# Substitutions in a minibinder against a Chloroflexota CoA-binding domain protein

The surface covered by the binder combined short stretches of helix with neighbouring loops, offering a patch of small and aliphatic side chains, exposed backbone and a charged rim. It belonged to a CoA-binding domain-containing protein from Chloroflexota, and the sequence used may be one domain of that protein.

Target sequence: MDIMEASEREQLLRIYAETRTIAVVGASADESKAAHQVPRYLQSQGYRILPVNPRGGELFGEPAFSSLAEIDVPVDVVEVFRPAQEAPEIARQAIAIGAKVLWLQLGIISEEARRVAEAAGLVVVMNRCMGATHGLLDLGPGPRAPIDSR

Starting binder, 93 residues: MEAIDRAPGLTEAEREEMRAQFRRLKRIVDAALEASKRAGDMREVIRILRLVLKISEKKAKRVKNPVLYRMQYAYAMMVLQEAERLEAARLAQ

Backbone model:
Amino acid sequence: MDIMEASEREQLLRIYAETRTIAVVGASADESKAAHQVPRYLQSQGYRILPVNPRGGELFGEPAFSSLAEIDVPVDVVEVFRPAQEAPEIARQAIAIGAKVLWLQLGIISEEARRVAEAAGLVVVMNRCMGATHGLLDLGPGPRAPIDSR
Amino acid sequence: MEAIDRAPGLTEAEREEMRAQFRRLKRIVDAALEASKRAGDMREVIRILRLVLKISEKKAKRVKNPVLYRMQYAYAMMVLQEAERLEAARLAQ
Repeated sequence: MDIMEASEREQLLRIYAETRTIAVVGASADESKAAHQVPRYLQSQGYRILPVNPRGGELFGEPAFSSLAEIDVPVDVVEVFRPAQEAPEIARQAIAIGAKVLWLQLGIISEEARRVAEAAGLVVVMNRCMGATHGLLDLGPGPRAPIDSR
Repeated sequence: MEAIDRAPGLTEAEREEMRAQFRRLKRIVDAALEASKRAGDMREVIRILRLVLKISEKKAKRVKNPVLYRMQYAYAMMVLQEAERLEAARLAQ
């Protein structure tokens, strides 16, 4: 059971309130994997999902981007479904594209990635499922404002 | 910001989005530089700046109006030159 401190809850609420676009590094076409199920859930809640997977194809109604650098729109959250040893470089790329948040999924812990991202002012969430946390906070659908109107 | 203001063919909404993106990148780059100065080691910020240069140059070639990415490139180059100067001074100690 995940016990959440009040200040952590406030930070997570703020992340979701300010998030429109989520780049998912390690997104999977395999419907049985969390790297598919979690982004699919978040998309059902109104977030735009940009899959990053070098194998290509289409996921979640978007072309799969070969890297974060190929994404031409602002990214709020970089969500990571890759082994922890890859996380520091993914953090550097998240910084370089101007992301606000680095989110390392459940089971993924890298203190180096946290240090690098936080030094550049990014918020880091580690070892949490972004889909499950959305449900735990009972947030309902978001974002509500149409992207085209902003 | 003058370049964004003067770029032809942009709506005001597009200009404000470009300004917001540039401000965010600048803030992140500035924070990384300051953290590196406090650590006395420029290697991480140099690595990040080289990524920004590469990404900005690539994006500038792909978009109809490259003004944002040219500004990001110019800013990153200016900061990279300072970071490299500081790193060279550290190594000379």

The binder's second helix lay across target Ile95, Gly98, Ala119, Ala120 and Leu122. Its third helix ran from target Arg92 past Ala96 to the acidic Glu70 and Asp72. All structures and binding outcomes here were predicted in silico, not measured.

## 1. Methionine 71 to leucine

For the binder in complex with the target, methionine 71 to leucine was predicted to reduce affinity. Binder Met71, in helix 4, had made no persistent contact with the target, yet the variant could not be placed reliably. The contacts did not explain this, and the starting design was retained.

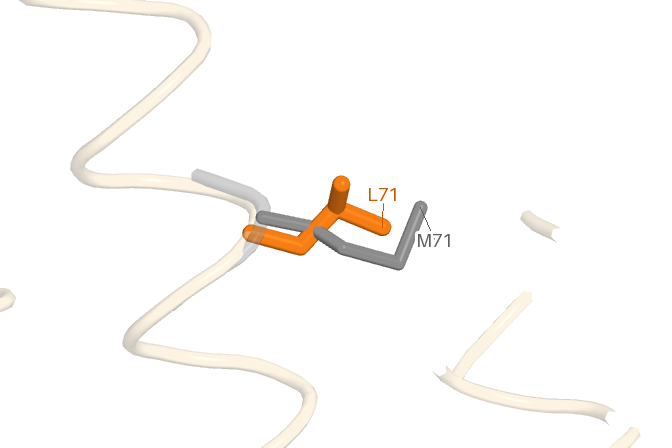
Methionine 71 to leucine, with the old side chain gray and the new one orange; target residues, blue in these close-ups, are too distant to appear. Only one of the repeated predictions is pictured each time, with dashes for its possible hydrogen bonds; the text goes by what most predictions agree on, which may be fewer bonds.

## 2. Leucine 51 to histidine

With leucine 51 changed to histidine, the binder was expected to bind less avidly. Leu51, in helix 3, had rested against target Arg92 and Gln93, and the variant had no dependable binding position. A polar ring was probably a poor match for the nonpolar stems of those side chains. Leucine stayed.

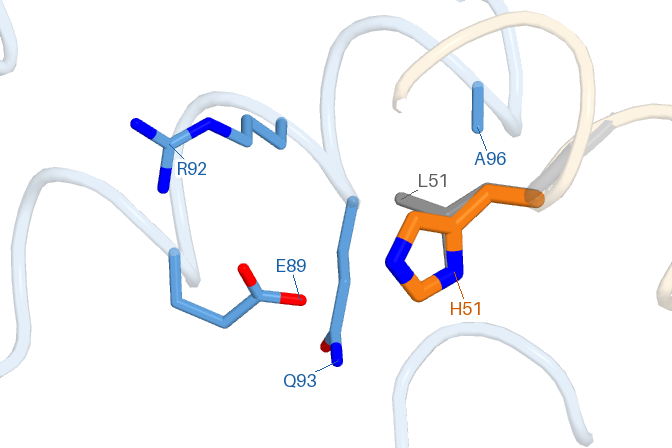
Leucine 51 to histidine, laid onto the earlier design's pose, with target Glu89, Arg92, Gln93 and Ala96.

## 3. Alanine 35 to isoleucine

Once alanine 35 became isoleucine, the binder was modelled as binding more loosely. The methyl group of Ala35, in helix 2, had met target Ala119, whereas the variant's placement was uncertain. Two facing alanines let helices approach closely, so the larger side chain may not have fitted. The substitution was dropped.

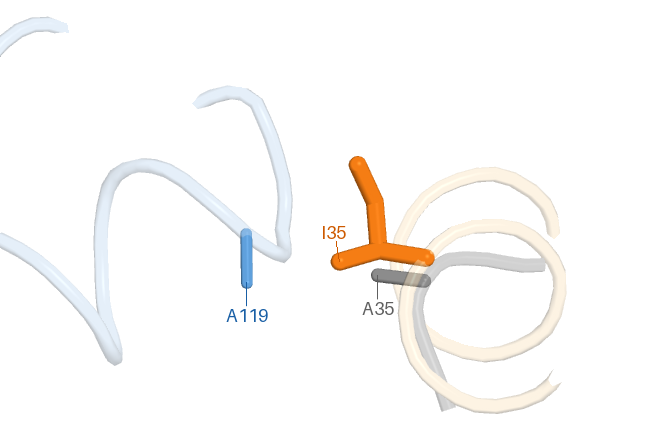
Alanine 35 to isoleucine, with target Ala119.

## 4. Alanine 35 to valine

Alanine 35 to valine was computed to be an affinity-reducing substitution and was also dropped. Again no convincing complex emerged. Valine is smaller than isoleucine, but both branch next to the backbone, suggesting that such bulk was unwelcome opposite target Ala119.

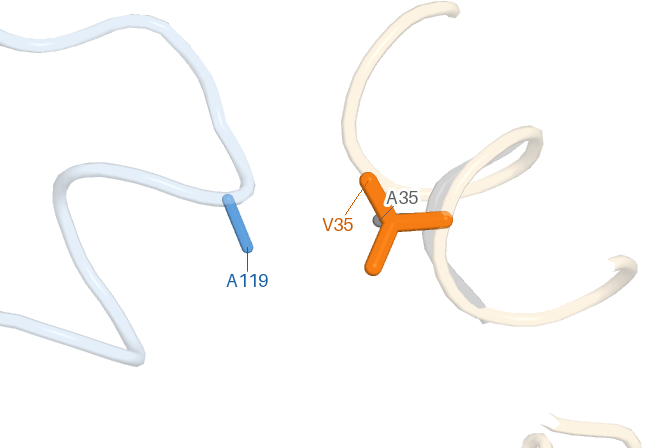
Alanine 35 to valine, with target Ala119.

## 5. Arginine 24 to alanine and arginine 47 to glutamine

With arginine 24 changed to alanine and arginine 47 to glutamine, the binder was predicted to bind less avidly. Arg24, in helix 2, had formed a salt bridge with target Asp76, hydrogen-bonded to the Gly98 backbone and leaned against Lys100. Arg47, in helix 3, had lain against the similarly charged target Arg92.

The variant lacked a trustworthy pose and was set aside. Losing Arg24's polar contacts was a plausible cause, but neither substitution was tested alone.

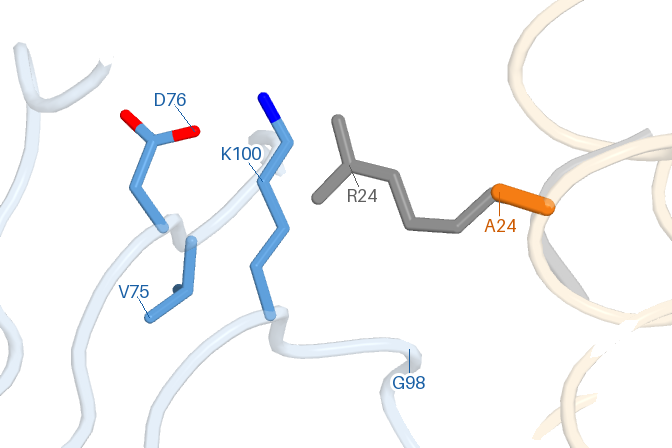
Arginine 24 to alanine, with target Val75, Asp76, Gly98 and Lys100.

## 6. Tyrosine 69 to histidine

Once tyrosine 69 became histidine, predicted binding was looser. Binder Tyr69, in helix 4, had only grazed target Asp72, too little contact to explain why the variant could not be positioned with confidence. Tyrosine was kept.

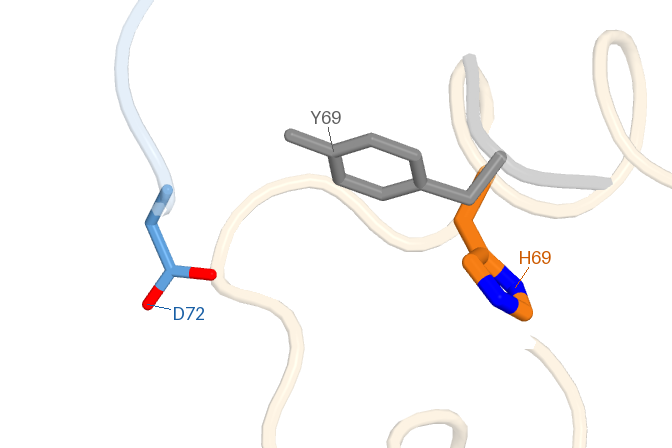
Tyrosine 69 to histidine, laid onto the earlier design's pose, with target Asp72.

## 7. Isoleucine 55 to proline

Isoleucine 55 to proline was predicted to lower affinity. Ile55 had sat against target Ala69, and the variant gave no reliable arrangement. Proline lacks the backbone hydrogen that a helix needs, so it may have distorted the middle of helix 3 as well as removing a hydrophobic contact. The starting design remained the best design so far.

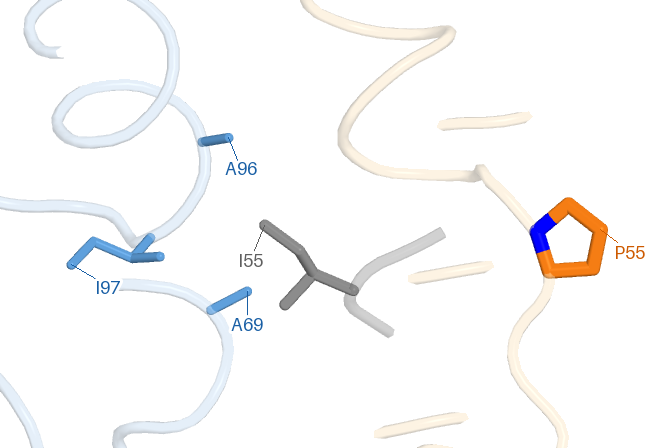
Isoleucine 55 to proline, laid onto the earlier design's pose, with target Ala69, Ala96 and Ile97.

## 8. Isoleucine 28 to leucine

With isoleucine 28 changed to leucine, the binder was expected to bind more avidly. Both side chains reached from helix 2 to target Ile95, Gly98 and Leu122. Elsewhere, binder Leu25 now met target Ala96 and binder Arg62 hydrogen-bonded to the target's Glu70 backbone, while Arg24 lost its bond to Gly98.

Leucine branches farther from the backbone and favors helices, which may have let helix 2 settle better on the same patch. This became the best design so far.

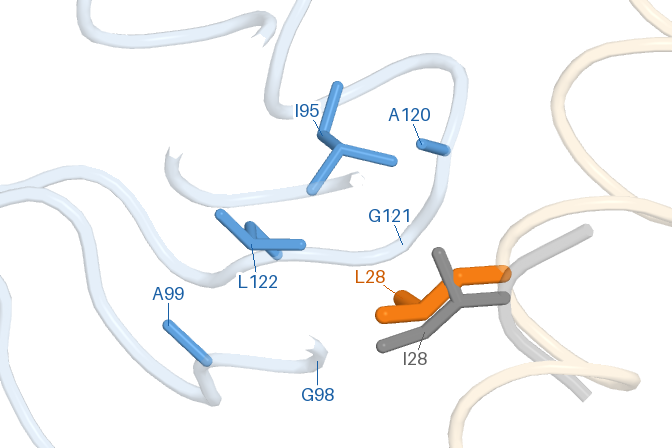
Isoleucine 28 to leucine, with target Ile95, Gly98, Ala99, Ala120, Gly121 and Leu122.

## 9. Alanine 32 to glycine

Once alanine 32 became glycine, the binder was modelled as binding about as before. In the Leu28 design, this helix 2 residue only brushed target Ala119 and Ala120, and glycine did likewise. Binder Leu25 lost its contact with target Ala96. The methyl group apparently contributed little, and the Leu28 design stood unchanged.

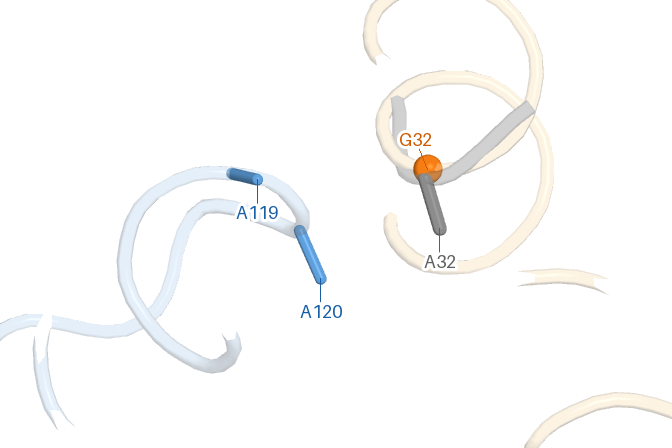
Alanine 32 to glycine, with target Ala119 and Ala120.

## 10. Leucine 28 to threonine and alanine 35 to glycine

Together, leucine 28 to threonine and alanine 35 to glycine were computed to be roughly affinity-neutral. Thr28 only skimmed target Ile95, Ala120 and Leu122, and Gly35 gave up the contact with Ala119. However, binder Ala32 closed onto target Ala120. Binder Arg24 traded a hydrogen bond to the target's Ala99 backbone for a salt bridge with Asp76, near the positive Lys100.

These shifts may have offset the thinner packing, though the substitutions' separate effects were unknown. Neither was carried forward.

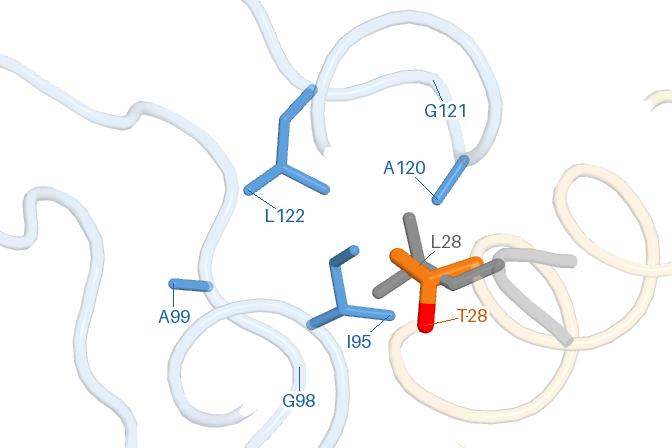
Leucine 28 to threonine, with target Ile95, Gly98, Ala99, Ala120, Gly121 and Leu122.

## 11. Alanine 32 to valine

With alanine 32 changed to valine, the binder was predicted to bind much as before. Val32 made firmer contact with target Ala120, and binder Leu28 reached that residue too, but binder Ala35 parted from target Ala119. Packing seemed to have been redistributed without net benefit, and alanine stayed.

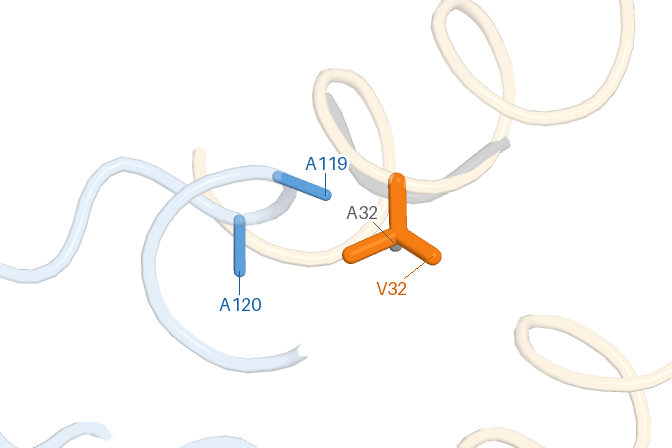
Alanine 32 to valine, with target Ala119 and Ala120.

## 12. Glutamate 44 to aspartate

Once glutamate 44 became aspartate, expected binding was essentially unchanged. Glu44, in the loop before helix 3, had formed a salt bridge with target Arg92. Asp44 kept it and added another with Arg115, but came near the negative Glu112. Binder Arg47 paired with target Glu89, while Arg62 lost its bond to the Glu70 backbone.

Exposed salt bridges compete with water, which may be why the additions yielded so little. This design was not taken forward.

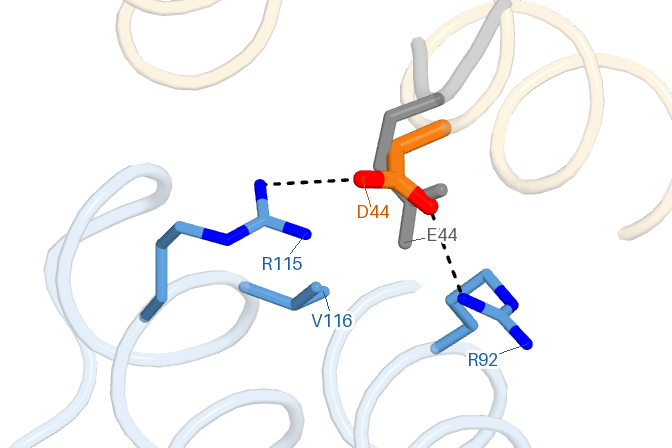
Glutamate 44 to aspartate, with target Arg92, Arg115 and Val116.

## 13. Arginine 62 to phenylalanine

Arginine 62 to phenylalanine was a predicted affinity-reducing substitution. From helix 3, Arg62 had formed salt bridges with target Glu70 and Asp72 and hydrogen-bonded to the Glu70 backbone. Phenylalanine can do neither, which probably explained the variant's uncertain placement. Arginine was retained.

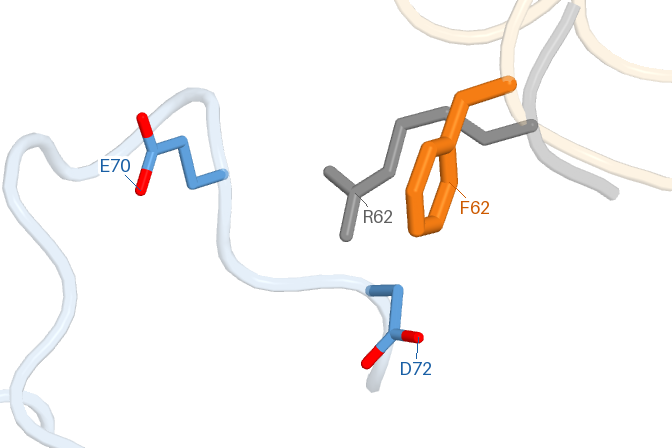
Arginine 62 to phenylalanine, with target Glu70 and Asp72.

## 14. Arginine 47 to proline

With arginine 47 changed to proline, the binder was expected to bind more avidly. Arg47 had pressed its positive side chain against target Arg92, whereas Pro47 made only glancing contact. Binder Ala32 moved onto target Ala120, and binder Glu44 switched its salt bridge from target Arg92 to Arg115.

Relief of charge repulsion may have helped, and proline is generally easier to accommodate early in a helix than midway. The earlier glutamine here had been paired with the loss of Arg24, so it offered no clean comparison. The design with Leu28 and Pro47 became the best design so far.

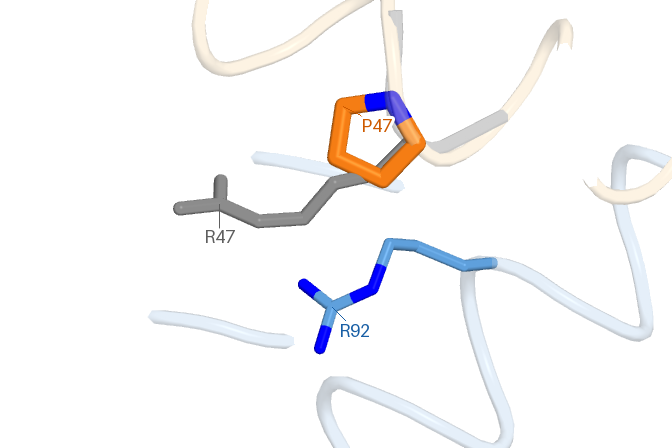
Arginine 47 to proline, with target Arg92.

## 15. Alanine 31 to asparagine and glutamate 44 to aspartate

Once alanine 31 became asparagine and glutamate 44 became aspartate, the binder was predicted to bind far more tightly. Asn31, in helix 2, kept alanine's contact with target Ala120 and added a hydrogen bond to its backbone. Asp44 lost the Arg115 salt bridge and had no lasting target contact. Binder Leu28 additionally reached target Gly121, and binder Arg62 bonded to the target's Ala69 backbone.

An amide suits exposed backbone, and aspartate 44 alone had been neutral in an earlier background. That pointed toward Asn31, but it was never tested alone, so the gain belonged to the pair. Both were kept.

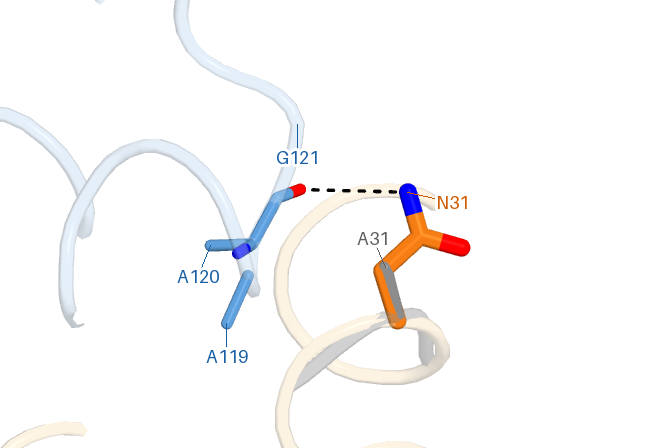
Alanine 31 to asparagine, with target Ala119, Ala120 and Gly121.

## What this target wants from a binder

The best design overall carried Leu28, Asn31, Asp44 and Pro47. Its interface was modelled with confidence, and its predicted binding far exceeded that of the starting design.

Final sequence: MEAIDRAPGLTEAEREEMRAQFRRLKRLVDNALEASKRAGDMRDVIPILRLVLKISEKKAKRVKNPVLYRMQYAYAMMVLQEAERLEAARLAQ

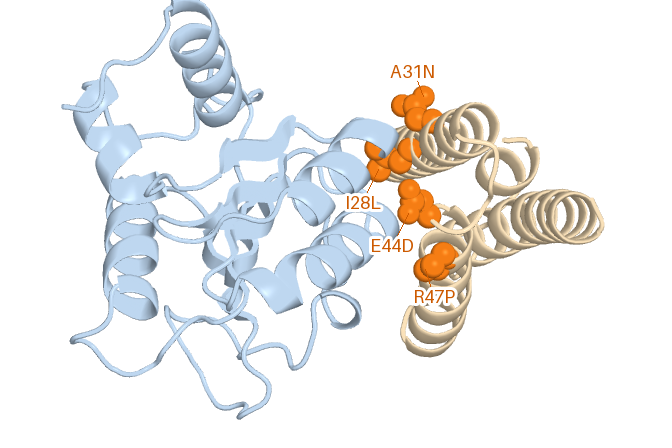
The final complex, with the target pale blue, the binder pale orange and side chains differing from the start as orange spheres.

The predictions favored an aliphatic centre. Binder Leu28 covered target Ile95, Gly98, Gly121 and Leu122, and Leu51 lay against Arg92 and Gln93. Binder Ile55 met target Ala69, while Leu25, Ile48 and Val52, never varied, completed the packing around target Ile95 and Ala96.

Around that centre, the predictions favored hydrogen-bond donors and complementary charge. Binder Arg24 bonded to the target backbone at Gly98 and Ala99, Asn31 at Ala120, and Lys59 at Ile71. Binder Lys58 and Arg62 supplied positive charge to the target's acidic Glu70 and Asp72 edge. Position 47 fared better with proline than with arginine beside target Arg92, while position 32 tolerated glycine, alanine or valine, and salt bridges from position 44 appeared dispensable.

The predictions argued against branched bulk at binder position 35, histidine at 51, proline at 55 and an aromatic replacement for Arg62. They also favored leaving binder Tyr69 and Met71 intact, although their contacts did not show why.